Side-chain variants of a nanobody against the ferredoxin subunit of biphenyl dioxygenase

The target was the ferredoxin subunit of a bacterial biphenyl dioxygenase.

Target sequence: MALLTVAHVSELSPGEARAVEVGGRAIALFRREEGWYAIDNTCPHRGCPLAEGEVEKFLVTCPCHGSQFDIRTGAVVMPPALAPVRPYRVVVQGEDVQIEVP

Starting nanobody, numbered sequentially along the chain: QVQLQESGGGLVQPGGSLRLSCAASGFTYPPPSMYWVRQAPEKGLEWVSTITLKGGRTYYKDSVKGRFTVSRDNAKNTLYLQMNSLKPEDAAQYYCAAVVFEGDEFIAYRGQGTQVTVSS

In silico complex, binder last:
């Protein structure tokens, strides 16, 4: 497991999300009032980018078919997706936003 | 207590239409998303359509797109599914479902369903 810097804290405001590439992985990074969250960017239903989805509280809605995931755990909340996405630990160190990857 | 009550099922001929309703009650806030799923005797539970509260976005299973229309009336707390050009493969028990926030938790609710039968 390694912590890799993917953004500066000033690059996202609360409510914003961004797709990042970290350790060969496409990851959706979310900034919320409560903190930072990261999950796989690829929706398991048809591969659509979760970073482009709308977020309400901790629920991201995939832009293609409306599958919904809890961004804290990667759990499927709403179909058509049937499999969870991987969550990643986010660490803010100074002004660096870091994601822990294998 | 949250309740979802479906209605509007029945028997139709192929090519016919039905409009399903789902009356929702007991929610503290309007559900952020509501959806329809269905179950045929030989099949598992199958997602059909979703509508979100924010932005009013609609989503459909590919095989029903263009034939089914999901809508909601937030003033009446009612979800609808207009089903046109019905096919025998659409015959199923149709369930309405909602996801709500309770604090930071998500809880899913599902009704008891309404039967749609399509026969020549």
């Amino acid at each position: 497991m390694a912590l890799l810097t993917v953004a500066h804290v000033s690059e996202l405001s609360p409510g914003e999300a961004r797709a990042v590439e970290v350790g060969g992985r496409a990851i959706a990074l979310f900034r919320r009032e409560e903190g930072w969250y990261a999950i796989d960017n690829t929706c398991p239903h048809r591969g659509c980018p979760l970073a482009e989805g709308e977020v309400e509280k901790f629920l991201v809605t995939c832009p293609c078919h409306g599958s919904q995931f809890d961004i804290r755990t990667g759990a499927v909340v709403m179909p058509p997706a049937l499999a969870p996405v991987r969550p990643y630990r986010v660490v803010v160190q100074g002004e660096d936003v870091q994601i822990e990857v294998p | 207590q949250v309740q979802l009550q479906e209605s509007g099922g029945g028997l139709v001929q192929p090519g016919g239409s039905l409009r399903l309703s789902c009356a929702a009650s007991g929610f503290t806030y309007p559900p952020p998303s509501m959806y329809w799923v269905r179950q045929a005797p030989e099949k598992g539970l199958e997602w059909v359509s979703t509508i979100t509260l924010k932005g009013g976005r609609t989503y459909y299973k590919d095989s029903v797109k263009g034939r089914f229309t999901v809508s909601r009336d937030n003033a009446k707390n009612t979800l609808y599914l207009q089903m046109n050009s019905l096919k025998p493969e659409d015959a199923a028990q149709y369930y309405c479902a909602a996801v709500v926030f309770e604090g930071d938790e998500f809880i899913a609710y599902r009704g008891q369903g309404t039967q749609v039968t399509v026969s020549s």

All structures and binding outcomes described here were computed rather than measured.

The first variant carried Pro32Leu in the nanobody's CDR1, and it came out ahead of the starting design in the prediction. Proline had only grazed the target's Glu56, whereas leucine lightly touched Leu59 as well. Contacts also shifted elsewhere, with the binder's Asp62 gaining a hydrogen bond to the target's His65, so the benefit may have come partly from a small resettling of the interface. This variant became the baseline.

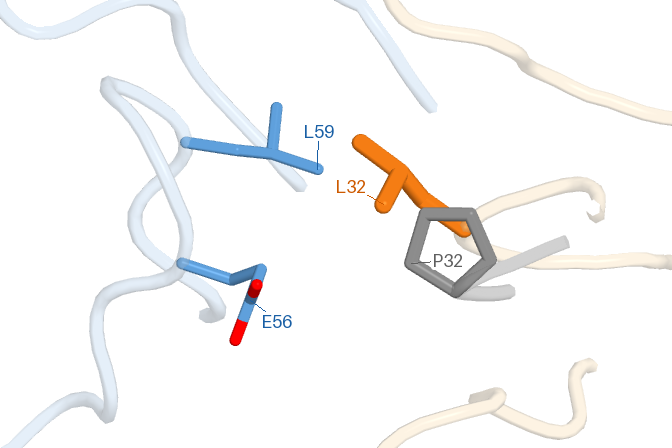
Pro32Leu is shown beside target Glu56 and Leu59, with the old side chain gray, the new one orange and the target's residues blue. Here and below, any dashes link polar atoms that lie close in one sampled model; the text follows the consensus of the predictions, so the two can differ.

Arg57Tyr, in CDR2, left predicted affinity about where it was. Arginine had lain against the target's Glu54 and formed a salt bridge with it; tyrosine kept the packing without the charge pairing. The salt bridge therefore seemed replaceable, and the baseline kept its arginine.

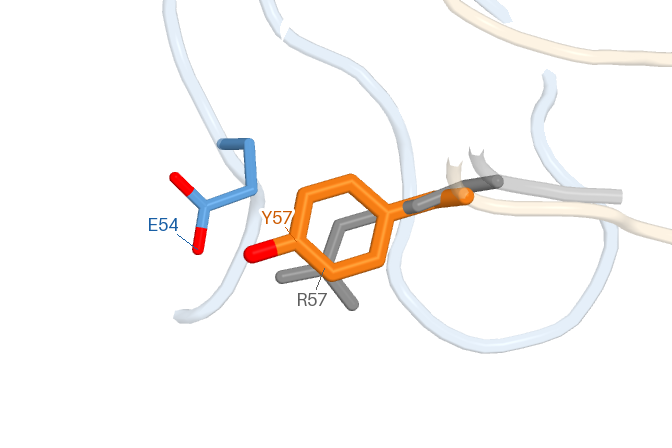
Arg57Tyr is shown with the target's Glu54.

With Tyr59Leu, also in CDR2, predicted affinity fell sharply. The tyrosine had covered the target's Thr61, His65 and Gly66, but leucine reached only Gly66. Packing between the binder's Ser33 and the target's Met78 also disappeared. A broad, flat ring probably suited this surface, where glycine leaves the backbone accessible, better than a shorter, branched side chain.

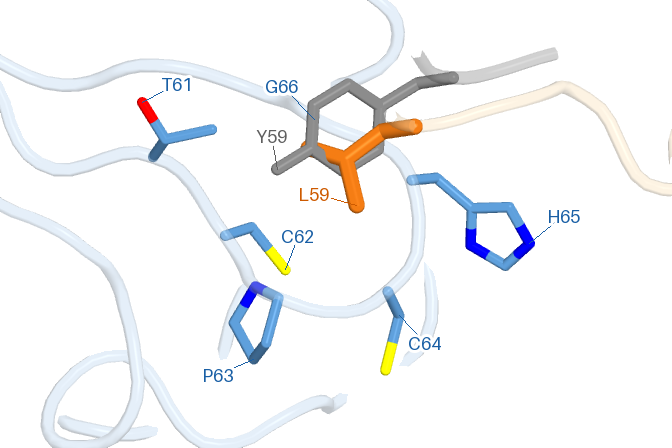
Tyr59Leu is shown with the target segment from Thr61 to Gly66.

The CDR3 mutation Phe106Tyr came out roughly level with the baseline in the prediction and was not kept. Either ring rested against the target's Phe58, Leu59, Asp70 and Val77. The added hydroxyl formed hydrogen bonds to the target backbone at Glu56, Phe58 and Leu59, but these may only have repaid the cost of removing a polar group from water.

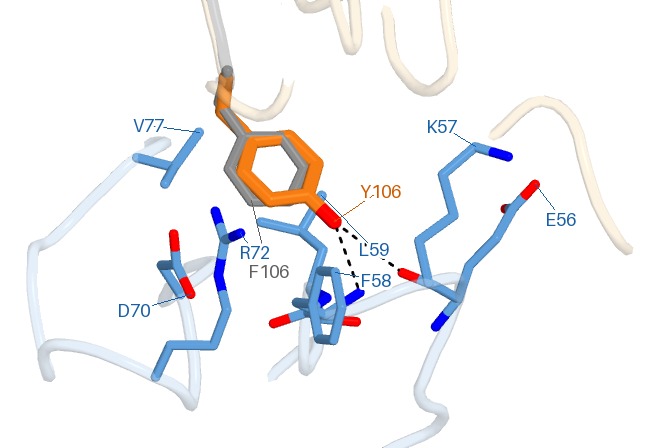
Phe106Tyr is shown among target residues including Glu56, Phe58, Leu59, Asp70 and Val77.

Phe101Asp, in the same loop, lowered predicted affinity. Phenylalanine had leaned on the target's Lys57 and Phe58. Aspartate formed a salt bridge with that lysine but lost Phe58, and the binder's Asp104 let go of the target's Arg72. A complementary charge was apparently a poor exchange for aromatic packing against this target loop.

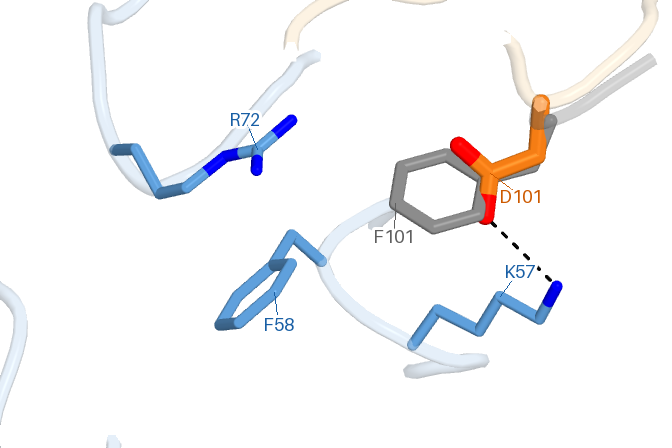
Phe101Asp is shown near target Lys57, Phe58 and Arg72.

The CDR2 variant Thr52Tyr came out behind in the prediction. Threonine had made only glancing contact with the target's Gln68, while tyrosine formed a hydrogen bond to Glu56. The contacts alone did not explain the loss, although the long, rigid side chain may have been awkward to accommodate.

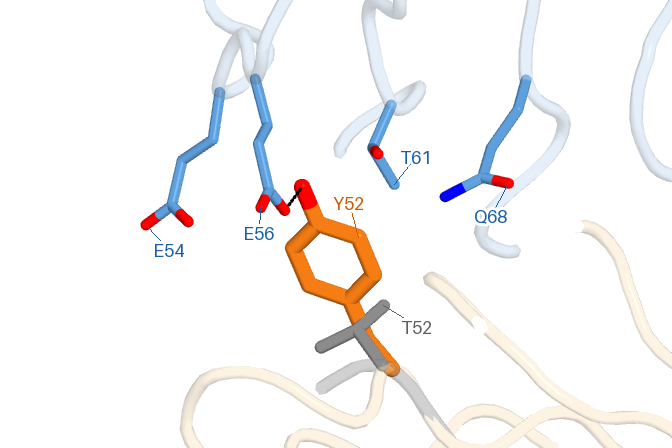
Thr52Tyr is shown with target Glu54, Glu56, Thr61 and Gln68.

For Phe101Arg in CDR3, predicted affinity was lower than for the baseline. The ring's packing against the target's Lys57 and Phe58 was gone, and a positive charge now sat close to that lysine. Repulsion may have contributed, but since aspartate had also fared poorly here, loss of the ring was the likelier common cause.

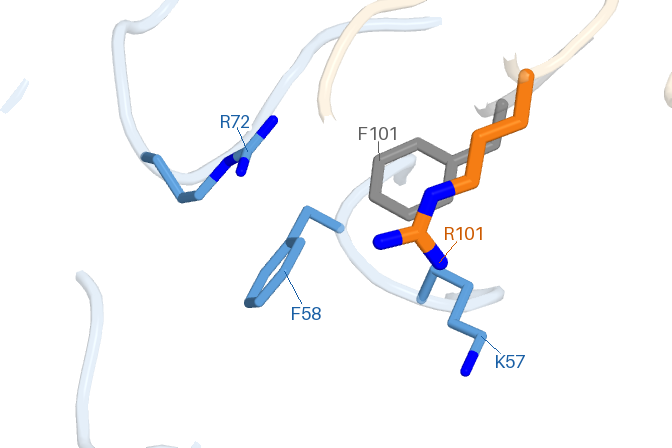
Phe101Arg is shown alongside target Lys57, Phe58 and Arg72.

When Tyr59His was introduced in CDR2, predicted affinity fell. Histidine stayed against the target's His65 and Gly66 but did not reach Thr61, and the binder's Ser33 again lost its packing with the target's Met78. The penalty was milder than with leucine, suggesting that a smaller aromatic ring could do part of the tyrosine's work.

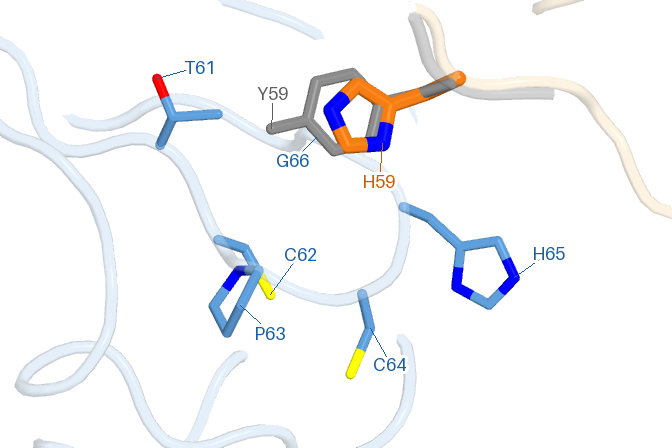
Tyr59His is shown beside target residues Thr61 through Gly66.

Asp104Gly, in CDR3, made no appreciable difference to predicted affinity, and the baseline stood. Aspartate had held the target's Arg72 through both a salt bridge and a backbone hydrogen bond. Glycine retained only the latter, which implied that the charged side chain added little on balance.

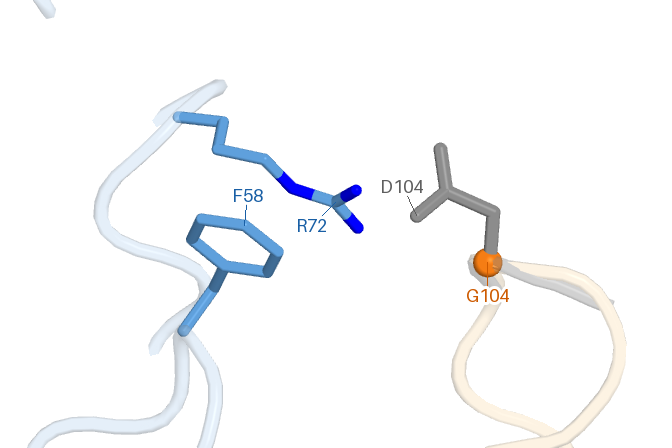
Asp104Gly is shown with target Phe58 and Arg72.

The next CDR3 variant, Phe106Leu, came out behind the baseline in the prediction. Leucine preserved the contacts with the target's Leu59, Asp70 and Val77 but no longer met Phe58. The salt bridge from the binder's Asp104 to the target's Arg72 also broke. As that bridge had just appeared dispensable, the missing contact between aromatic rings was the more plausible cause.

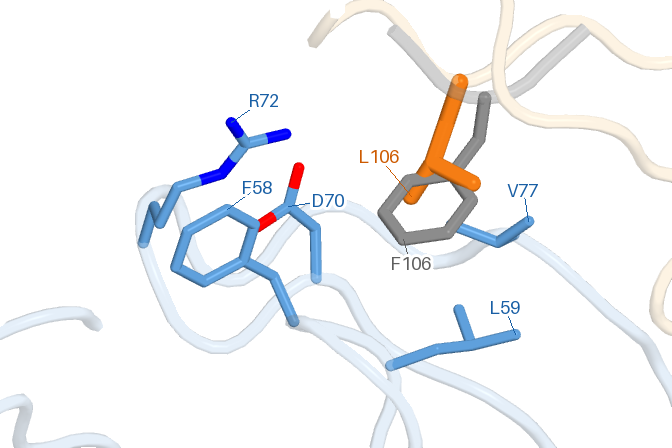
Phe106Leu is shown among target Phe58, Leu59, Asp70, Arg72 and Val77.

Tyr59Pro in CDR2 gave a much lower predicted affinity. Proline touched the target's His65 and Gly66 but not Thr61. The binder also lost the packing of Ser33 on the target's Met78 and the salt bridge from Arg57 to the target's Glu54. Histidine had touched the same residues at less cost, so proline, which is not aromatic and lacks a backbone amide hydrogen, may also have disturbed the local fold.

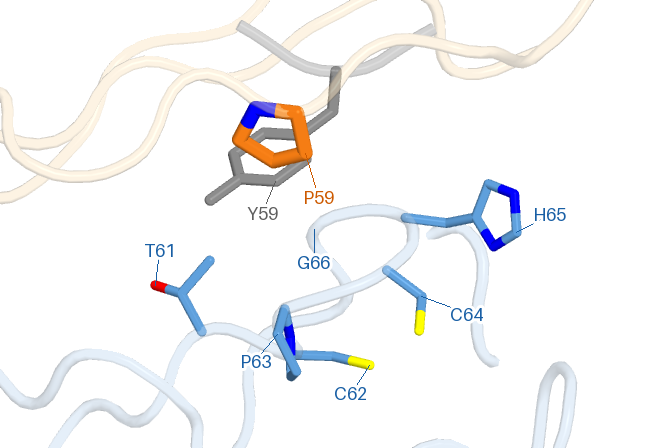
Tyr59Pro is shown next to the target stretch from Thr61 to Gly66.

With Phe101Gly in CDR3, predicted affinity fell. Removing the side chain left only a faint contact with the target's Lys57 and none with Phe58. Acidic, basic and minimal replacements had now all trailed phenylalanine, strengthening the inference that its nonpolar packing mattered.

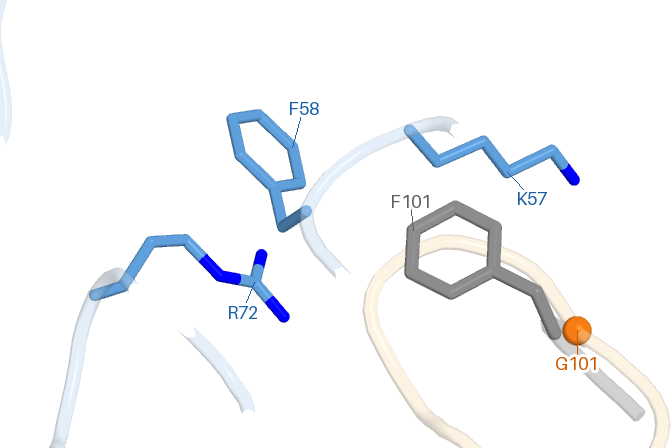
Phe101Gly is shown with target Lys57, Phe58 and Arg72.

Thr52Leu, in CDR2, raised predicted affinity. Where threonine had merely brushed the target's Gln68, leucine settled against Thr61 on a target strand. The binder's Leu32 and Tyr59 gained packing with the target's Lys57 and Pro63, respectively, although the binder's Ser33 lost its contact with the target's Met78. Given the result with tyrosine, the site seemed to favor a flexible aliphatic group of moderate size. The mutation joined Pro32Leu in the baseline.

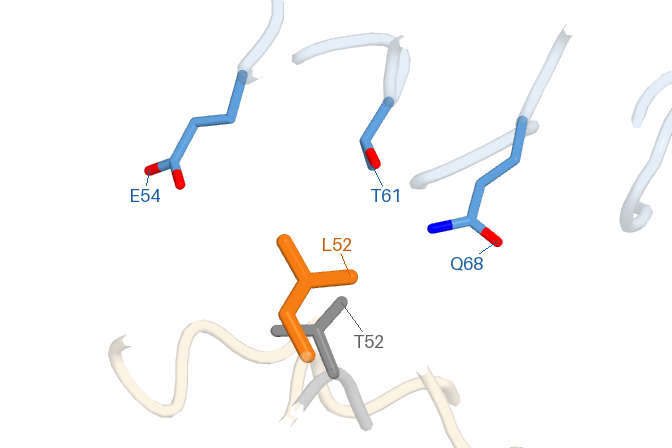
Thr52Leu is shown near target Glu54, Thr61 and Gln68.

Leu32Asn, in CDR1, came out far behind this new baseline in the prediction. Leucine had by now been nestled against the target's Glu56, Lys57 and Leu59, whereas asparagine offered only a hydrogen bond to Glu56. The binder's Leu52 and Tyr59 also parted from the target's Thr61 and Pro63, respectively. Because leucine and asparagine are similar in size, the result pointed to a need for nonpolar surface, beyond simply being rid of the original proline.

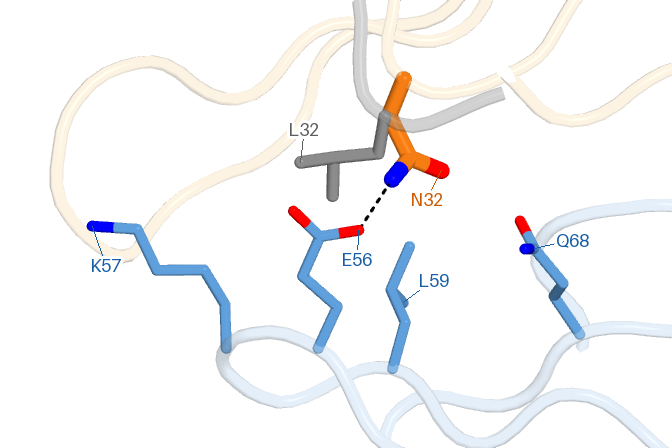
Leu32Asn is shown with target Glu56, Lys57, Leu59 and Gln68.

With Ala108Asn in CDR3, predicted affinity rose. Alanine had made no consistent contact with the target, while asparagine reached the backbone of its Val77 and formed a hydrogen bond. This polar contact probably helped because it was added without sacrificing any existing packing. The mutation was carried into the baseline.

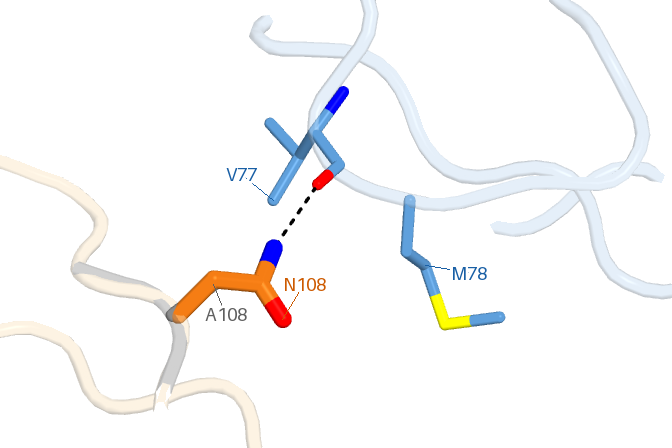
Ala108Asn is shown beside target Val77 and Met78.

Val99Ser, also in CDR3, brought a steep fall in predicted affinity. Valine had pressed against the target's Val77 and Met78, which serine scarcely reached, and the binder's Leu32 lost its packing with the target's Lys57. A small polar side chain was presumably a poor partner for this hydrophobic stretch of loop.

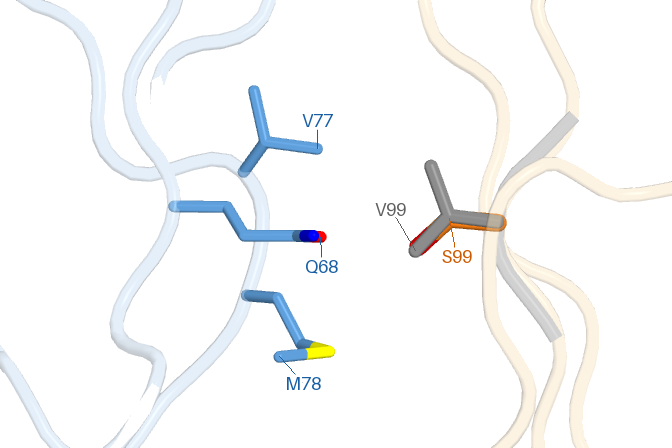
Val99Ser is shown with target Gln68, Val77 and Met78.

The CDR2 variant Thr50Phe came out far behind in the prediction. Threonine had rested on the target's Met78, and phenylalanine extended that contact to Thr61 and Gly66. However, the binder's framework residues Tyr35 and Trp47 lost their packing with the target's Pro79 and His65, respectively, and the hydrogen bond from Asn108 to the target backbone broke. The ring may have acted as a wedge, gaining contacts at its neighbors' expense.

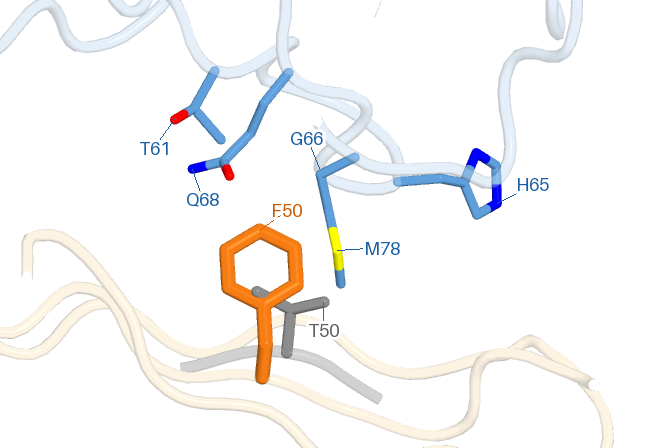
Thr50Phe is shown among target Thr61, His65, Gly66, Gln68 and Met78.

The best design overall was Pro32Leu/Thr52Leu/Ala108Asn. Its predicted affinity was much higher than that of the starting nanobody, and its interface was modelled with confidence.

Final sequence: QVQLQESGGGLVQPGGSLRLSCAASGFTYPPLSMYWVRQAPEKGLEWVSTILLKGGRTYYKDSVKGRFTVSRDNAKNTLYLQMNSLKPEDAAQYYCAAVVFEGDEFINYRGQGTQVTVSS

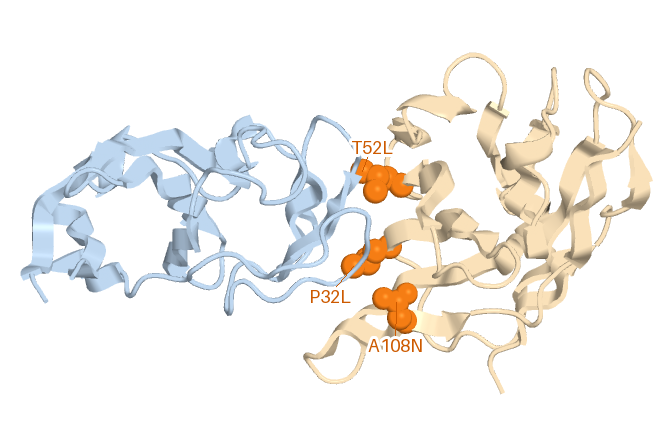
The whole final complex is shown with the target pale blue, the binder pale orange and the side chains that differ from the start as orange spheres.

Taken together, the predictions favored a binder that met this target with closely fitted, largely nonpolar side chains. They preferred aromatic rings at binder positions 59, 101 and 106: tyrosine over the target's Thr61 to Gly66 segment, phenylalanine against its Lys57 and Phe58, and phenylalanine or tyrosine against its Phe58, Leu59, Asp70 and Val77. Aliphatic residues did best at binder positions 32, 52 and 99, with leucine at the first two and valine facing the target's Val77 and Met78. Asparagine at 108 added a useful hydrogen bond to the target backbone. The binder's Tyr35 and Trp47 lay against the target's Met78 to Pro80 loop, although neither was varied.

The predictions disfavored bulky rings at binder positions 50 and 52, polar replacements at 32 and 99, and loss of the large rings at 59, 101 and 106. Salt bridges from binder positions 57 and 104 appeared optional, and a new hydrogen bond or charge pair did not make up for lost packing.